How can a protein grip a surface where acidic side chains, which are costly to strip of water, lie beside hydrophobic ones and exposed strand backbone? That is the problem at this site on a DUF3846 domain-containing protein from an unclassified Nocardioides. All structures and binding effects here are computed, and none is an experimental measurement.

Target sequence: MIAMPLGISFPLDEREPRVLMRFDSLQDYQRAVGGYVEAISVGLDGMAFLGHDEAKLMGTPMNRRATLFWWLHQPPARQVDCINGPAVLIGPDTEDGETRDVPKSTWMLLFSTGKTFGVELQVVDSPKWHRNEADFDDFFEAALWAIELCMHRR

Starting nanobody, numbered sequentially rather than by an antibody scheme: QVQLVESGGGLVQAGGSLRLSCAASGRTFSLLTVAWFRQAPGKEREFVAAVDFGGSTSYADSVKGRFTISRDNAKNTVFLQMNSLKPEDTAVYYCAATRRLELREDESDYSYWGQGTQVTVSS

The nanobody's CDR1 lies against the target loop following D93, CDR2 meets the helix carrying L26 and Y29, and CDR3 runs along the strand from V37 to A39. Each trial makes substitutions in the current lead, initially this nanobody, and is compared with it.

Problem 1. G54 in CDR2 has no lasting contact with the target. What does G54Q do?

Solution. Computed binding goes down sharply, and the variant cannot be placed reliably. Contacts do not explain this, though the loop may need glycine's small size or flexibility.

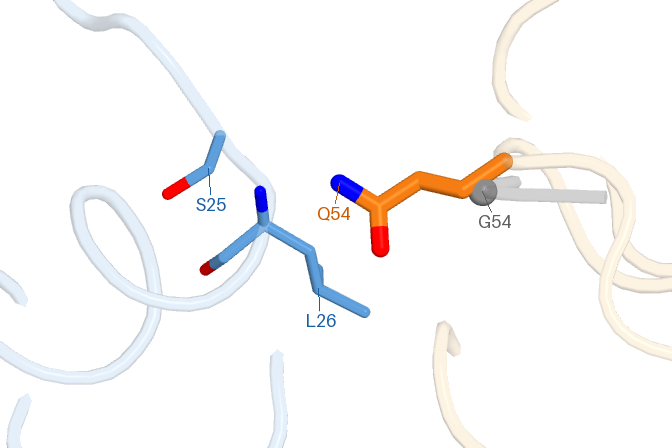
G54Q overlaid on the earlier pose near target S25 and L26, with the old side chain gray, the new one orange and target residues blue. Each close-up shows one of several predicted models, with close polar atoms joined by dashes; the text follows the consensus of the predictions, so the two can differ.

Problem 2. T28 in CDR1 grazes target G46 and D93. L101 in CDR3 rests against target L26, V37 and E38, with a backbone hydrogen bond to V37. How do T28I and L101D fare together?

Solution. The predicted loss is large, with no dependable pose. Burying a carboxylate among hydrophobic side chains and beside target E38 is a plausible cause, but neither substitution is isolated.

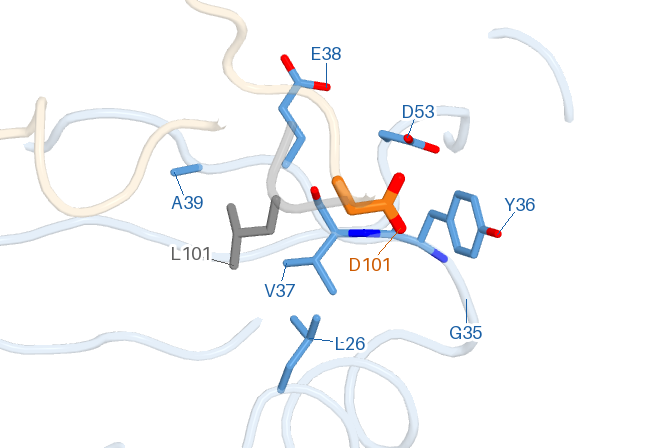
L101D overlaid on the earlier pose near target L26, V37 and E38.

Problem 3. S30 in CDR1 hydrogen-bonds to target D93 and T99. What follows from S30R?

Solution. Predicted affinity rises greatly, and this variant becomes the current lead. Arginine lies along target D93, E98 and T99 and hydrogen-bonds to T99 and the G97 backbone. Its long, positive side chain probably suits this acidic loop well enough to outweigh a lost backbone bond between nanobody R27 and target D93.

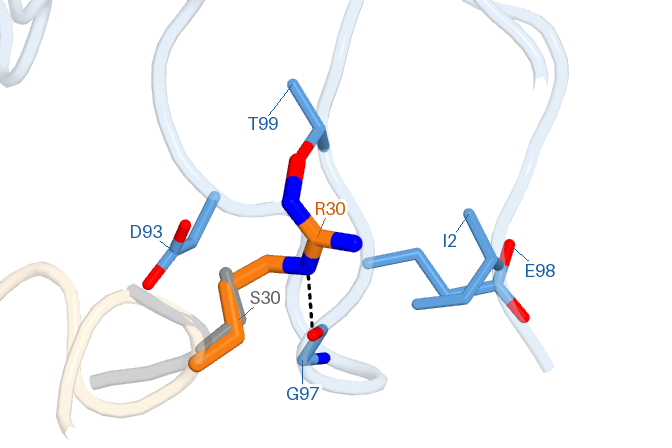
S30R beside target D93, G97, E98 and T99.

Problem 4. R30 lies along that loop. E102 in CDR3 touches target Y36 and V37 and hydrogen-bonds to Q30 and the V37 backbone, close to the like charge of D53. What do R30S and E102N do?

Solution. The pair ranks far lower. N102 keeps the hydrogen bonds and removes the charge, though it loses packing against target V37, while S30 bonds only to target D93. Undoing the arginine probably explains much of the drop.

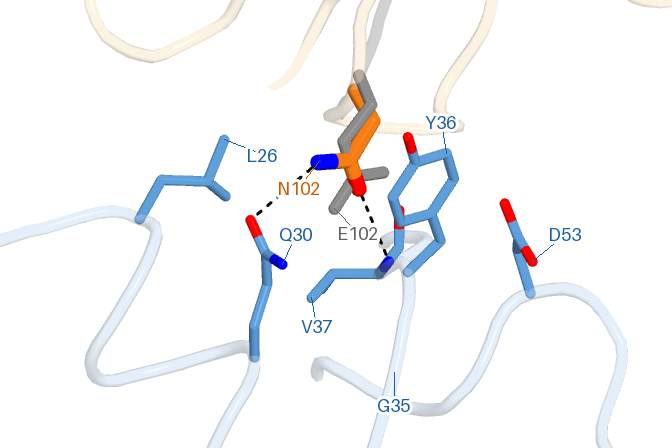
E102N near target Q30, Y36, V37 and D53.

Problem 5. The backbone of T28 now hydrogen-bonds to target D93. What is the effect of T28N?

Solution. Computed binding goes up, and N28 joins the current lead. It hydrogen-bonds to target S41, suggesting that the amide reaches a polar partner that threonine does not.

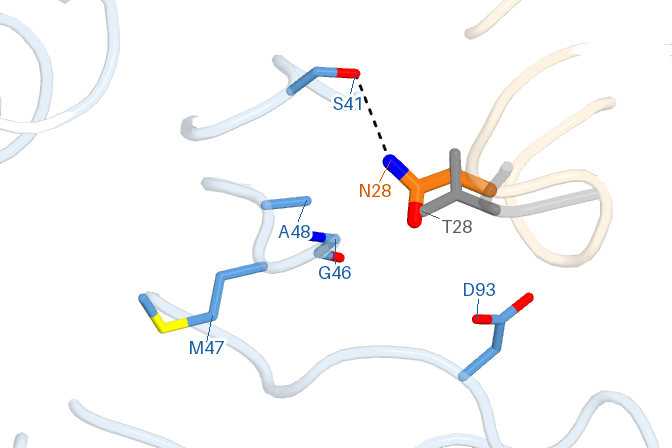
T28N near target S41, G46 and D93.

Problem 6. R30 now hydrogen-bonds to target T99 and the G91 backbone while lying along the acidic loop. R99 in CDR3 pairs its backbone with that of target A39. How do R30L and R99K fare?

Solution. Predicted affinity falls steeply, and the pose is uncertain. Leucine offers neither arginine's charge nor its side-chain hydrogen bonds, making it the likelier culprit, since lysine can still supply the same backbone.

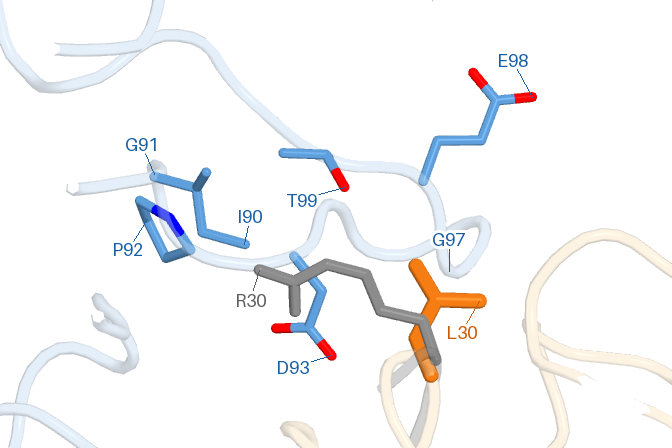
R30L overlaid on the earlier pose near target G91, D93, E98 and T99.

Problem 7. R30 holds the acidic loop, while S56 in CDR2 has no persistent target contact. What happens with R30S and S56G?

Solution. The variant is predicted to bind far more weakly. G56 remains out of contact. S30 hydrogen-bonds to target D93 and R100, and the nanobody's F29 backbone bonds to D93, but these apparently cannot replace arginine's broader contact.

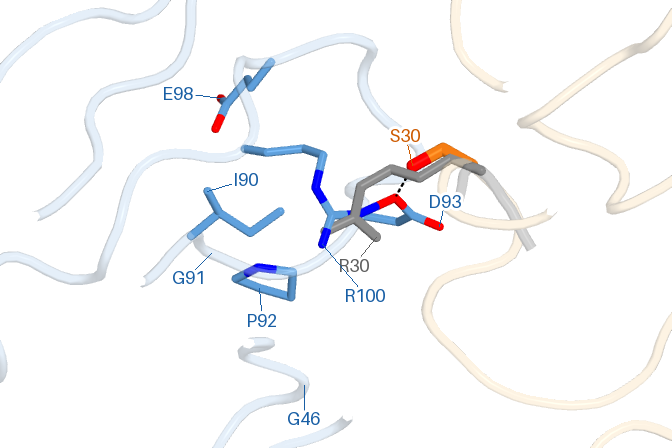
R30S near target D93, E98 and R100.

Problem 8. R30 meets the acidic loop, and E102 bonds to target Q30 and V37. What comes of R30S with E102S?

Solution. Computed binding goes down a long way, and no pose is trustworthy. Shortening both side chains may loosen CDR1 and CDR3 at once, although their shares cannot be separated.

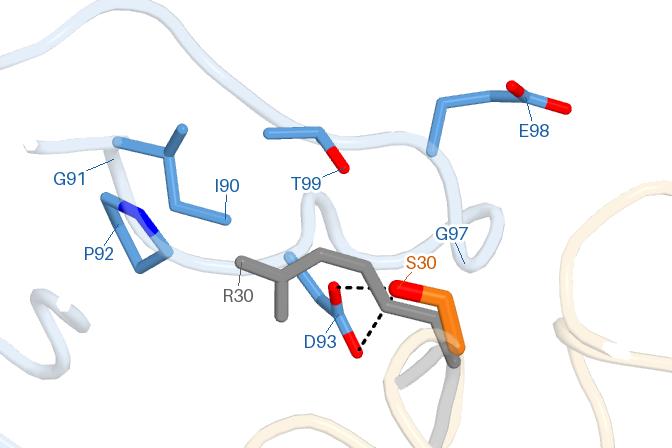
R30S near target G91, D93, E98 and T99.

Problem 9. R104 in CDR3 forms a salt bridge with target D53. What does R104S do?

Solution. It brings a large predicted loss. Serine makes no lasting target contact, probably because it is too short. Nanobody E102 is no longer close to target D53, but any relief of repulsion fails to compensate.

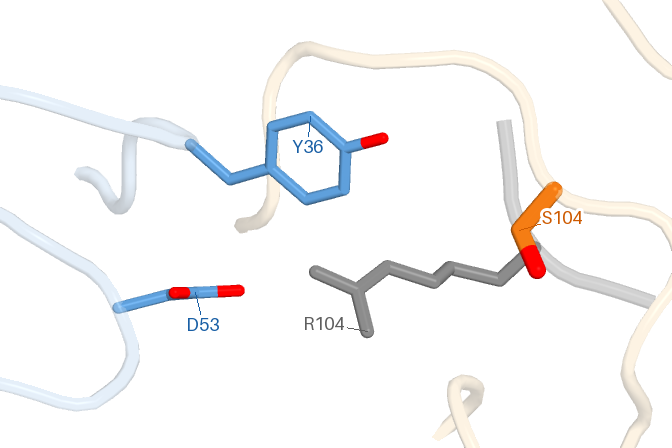
R104S near target Y36 and D53.

Problem 10. R30 touches target D93, E98 and T99 and bonds to G91. How does R30V fare?

Solution. It ranks much lower, without a reliable pose. Short, branched and nonpolar, valine seems poorly matched to a loop offering oxygen atoms as partners.

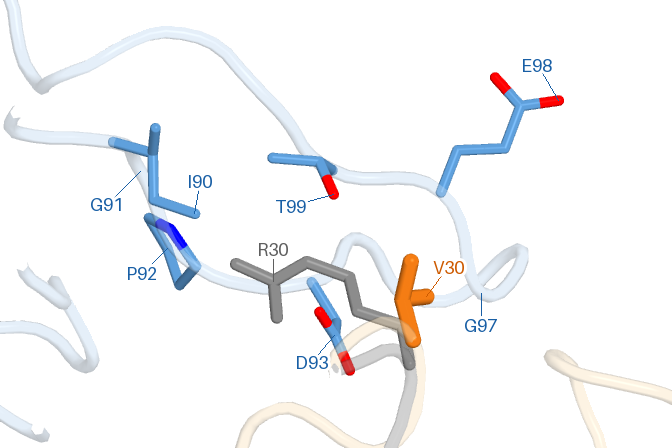
R30V near target G91, D93, E98 and T99.

Problem 11. R104 pairs with target D53. What follows from R104G?

Solution. Predicted affinity again falls sharply. Glycine has no stable contact, and nanobody E102 again sits away from target D53. Together with serine, this suggests that the position needs a side chain large enough to reach the target.

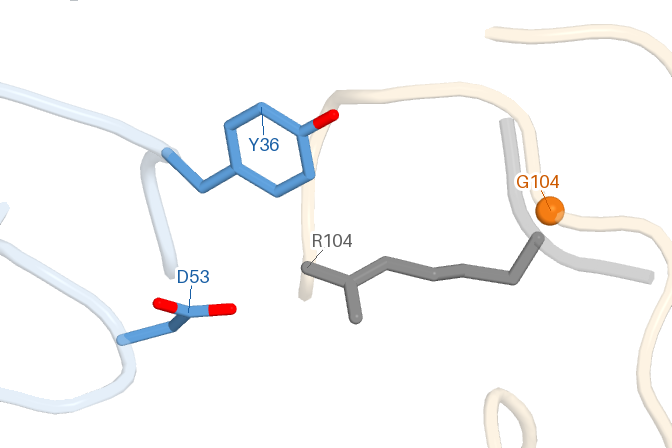
R104G near target Y36 and D53.

Problem 12. L101 now nestles among target L26, V37 and L50 and keeps its backbone bond to V37. What is the effect of L101R?

Solution. Computed binding goes down heavily, and the placement is uncertain. Although the target is acidic, this patch is hydrophobic, so it probably accommodates a long, charged side chain poorly.

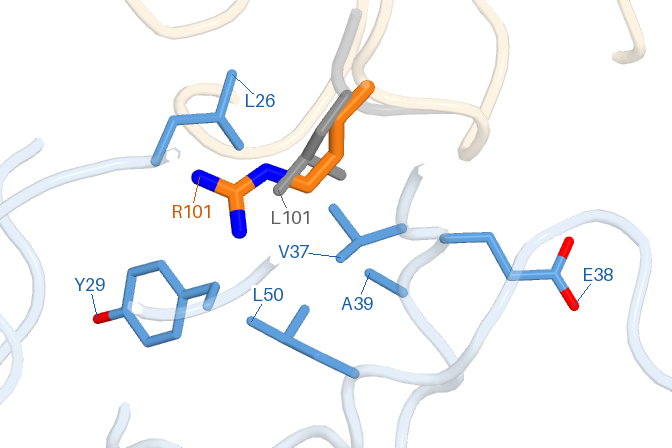
L101R near target L26, V37 and L50.

Problem 13. R30 lies along the acidic loop, and F53 in CDR2 leans against target L26 and Y29. What do R30S and F53H do?

Solution. The predicted loss is large. S30 and the nanobody's F29 backbone bond to target D93, but H53 touches only target L26, and nanobody L101 loses target L50. Reduced hydrophobic contact may add to the cost of losing arginine, though histidine's share is unknown.

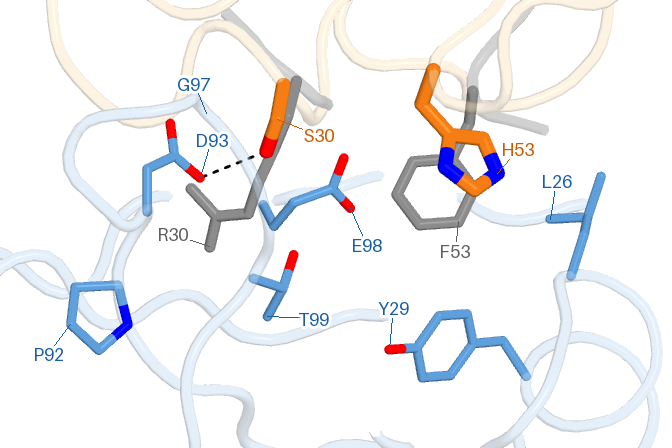
R30S and F53H near target L26, Y29, D93 and E98.

Problem 14. R30 hydrogen-bonds to target G91 and T99 and touches D93 and E98. How does R30K fare?

Solution. The variant is predicted to bind more weakly, by less than with the other replacements here. Lysine forms a salt bridge with target E98 but loses arginine's other contacts, and nanobody L101 loses target L50. Charge seems to help, with arginine's flat guanidinium group adding hydrogen bonds and contact area.

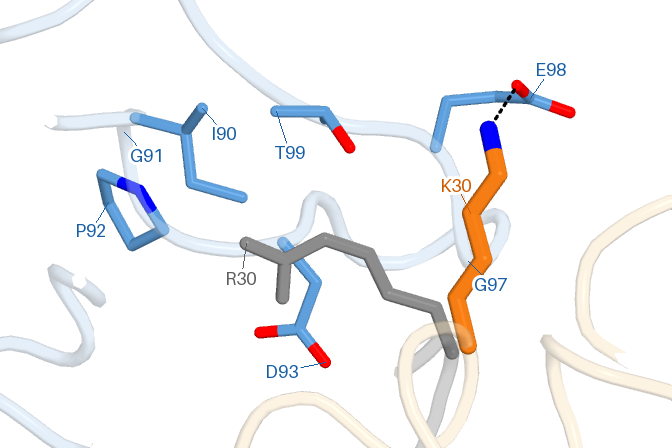
R30K near target G91, E98 and T99.

Problem 15. R104 makes its salt bridge with target D53. What happens with R104F?

Solution. Computed binding is essentially unchanged, and the current lead stays. Phenylalanine rests against target Y36, so aromatic contact can apparently stand in for the salt bridge.

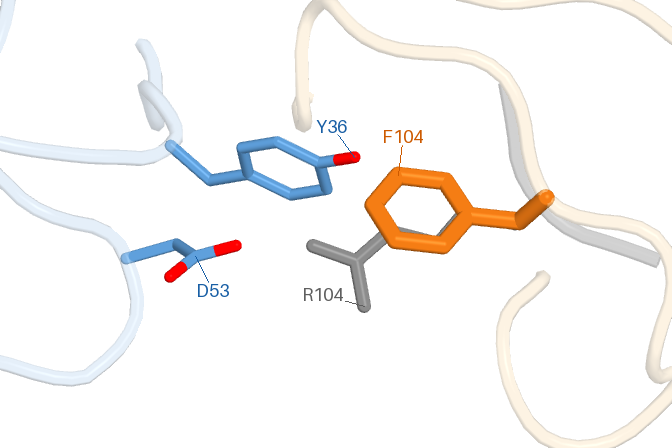
R104F near target Y36 and D53.

Problem 16. R30 meets the acidic loop, and L101 sits among target L26, V37 and L50. What comes of R30H with L101F?

Solution. The pair ranks far lower and has no dependable pose. Histidine is shorter than arginine and mostly neutral, while phenylalanine may crowd the hydrophobic patch. Either could be responsible.

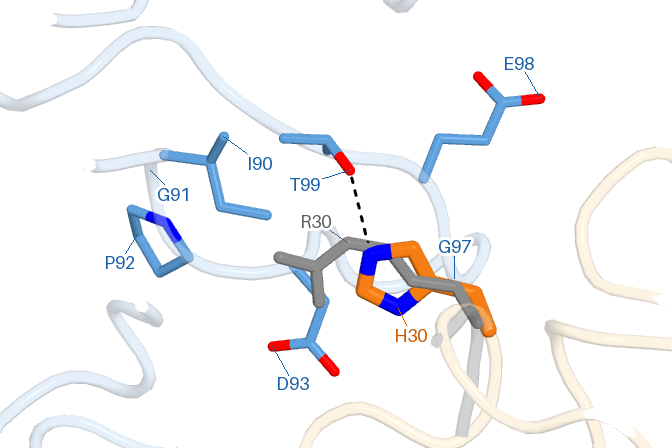
R30H near target G91, D93, E98 and T99.

Problem 17. N28 hydrogen-bonds to target S41, and R104 pairs with target D53. What do N28S and R104K do?

Solution. Predicted affinity falls. K104 preserves the salt bridge, while S28 only brushes target G46 and D93, and nanobody L101 loses target L50. The missing S41 bond is a plausible cause, though lysine may contribute.

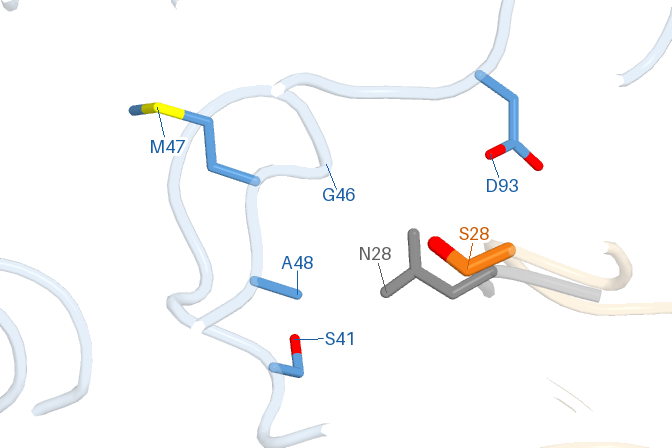
N28S near target S41, G46 and D93.

Problem 18. D52 in CDR2 grazes target L26, and R99 pairs its backbone with target A39. How do D52Q and R99K fare?

Solution. There is a predicted gain, and both enter the current lead. K99 keeps the backbone bond and adds a hydrogen bond to target S41, while Q52 still only grazes target L26. The new bond may help, as may removing a negative charge near an acidic target, but neither substitution can be credited alone.

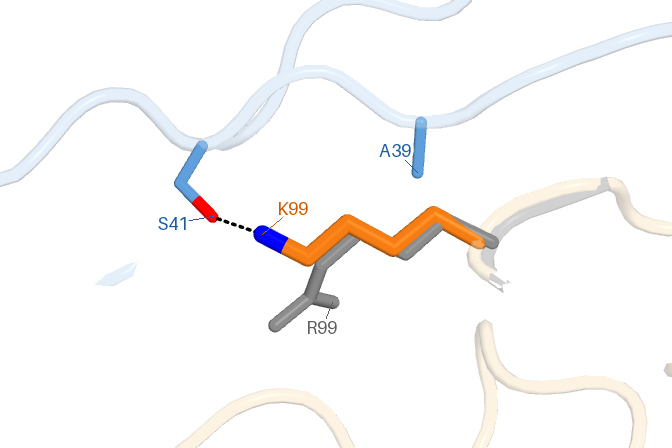
R99K beside target A39 and S41.

The best design carries T28N, S30R, D52Q and R99K and is predicted to bind far more tightly than the starting nanobody. In its confidently modelled interface, N28 bonds to the target's G46 backbone and D93 rather than S41, and nanobody R100 joins R104 in pairing with target D53.

Final sequence: QVQLVESGGGLVQAGGSLRLSCAASGRNFRLLTVAWFRQAPGKEREFVAAVQFGGSTSYADSVKGRFTISRDNAKNTVFLQMNSLKPEDTAVYYCAATKRLELREDESDYSYWGQGTQVTVSS

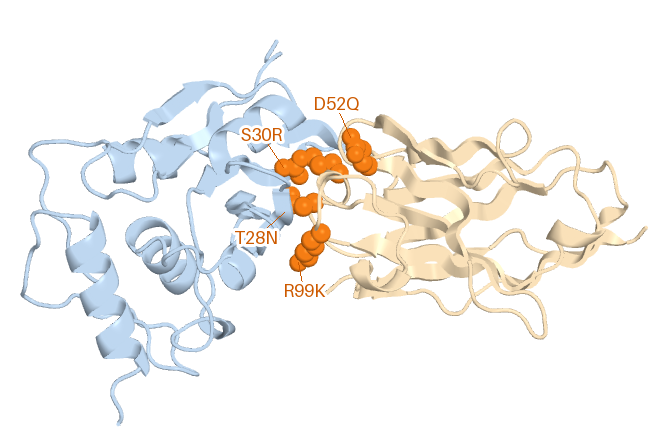
The whole final complex, with the target pale blue, the nanobody pale orange and side chains that differ from the start as orange spheres.

What, then, does this target want from a binder? The predictions most clearly favor arginine at nanobody position 30, spanning the acidic loop and bonding to target G91 and T99. They favor asparagine at 28 for polar contact, leucine at 101 against target L26, V37 and L50, and a large side chain at 104, either arginine for target D53 or phenylalanine for target Y36. Glutamine at 52 and lysine at 99 are favored as a pair.

In the model, the backbones of nanobody residues 99 and 101 secure the target strand. Nanobody L31 and F53 add hydrophobic contact and E102 adds hydrogen bonds, though no trial isolates their value. The predictions argue against short or nonpolar residues at 30, charge at 101, very small residues at 104 and glutamine in place of G54.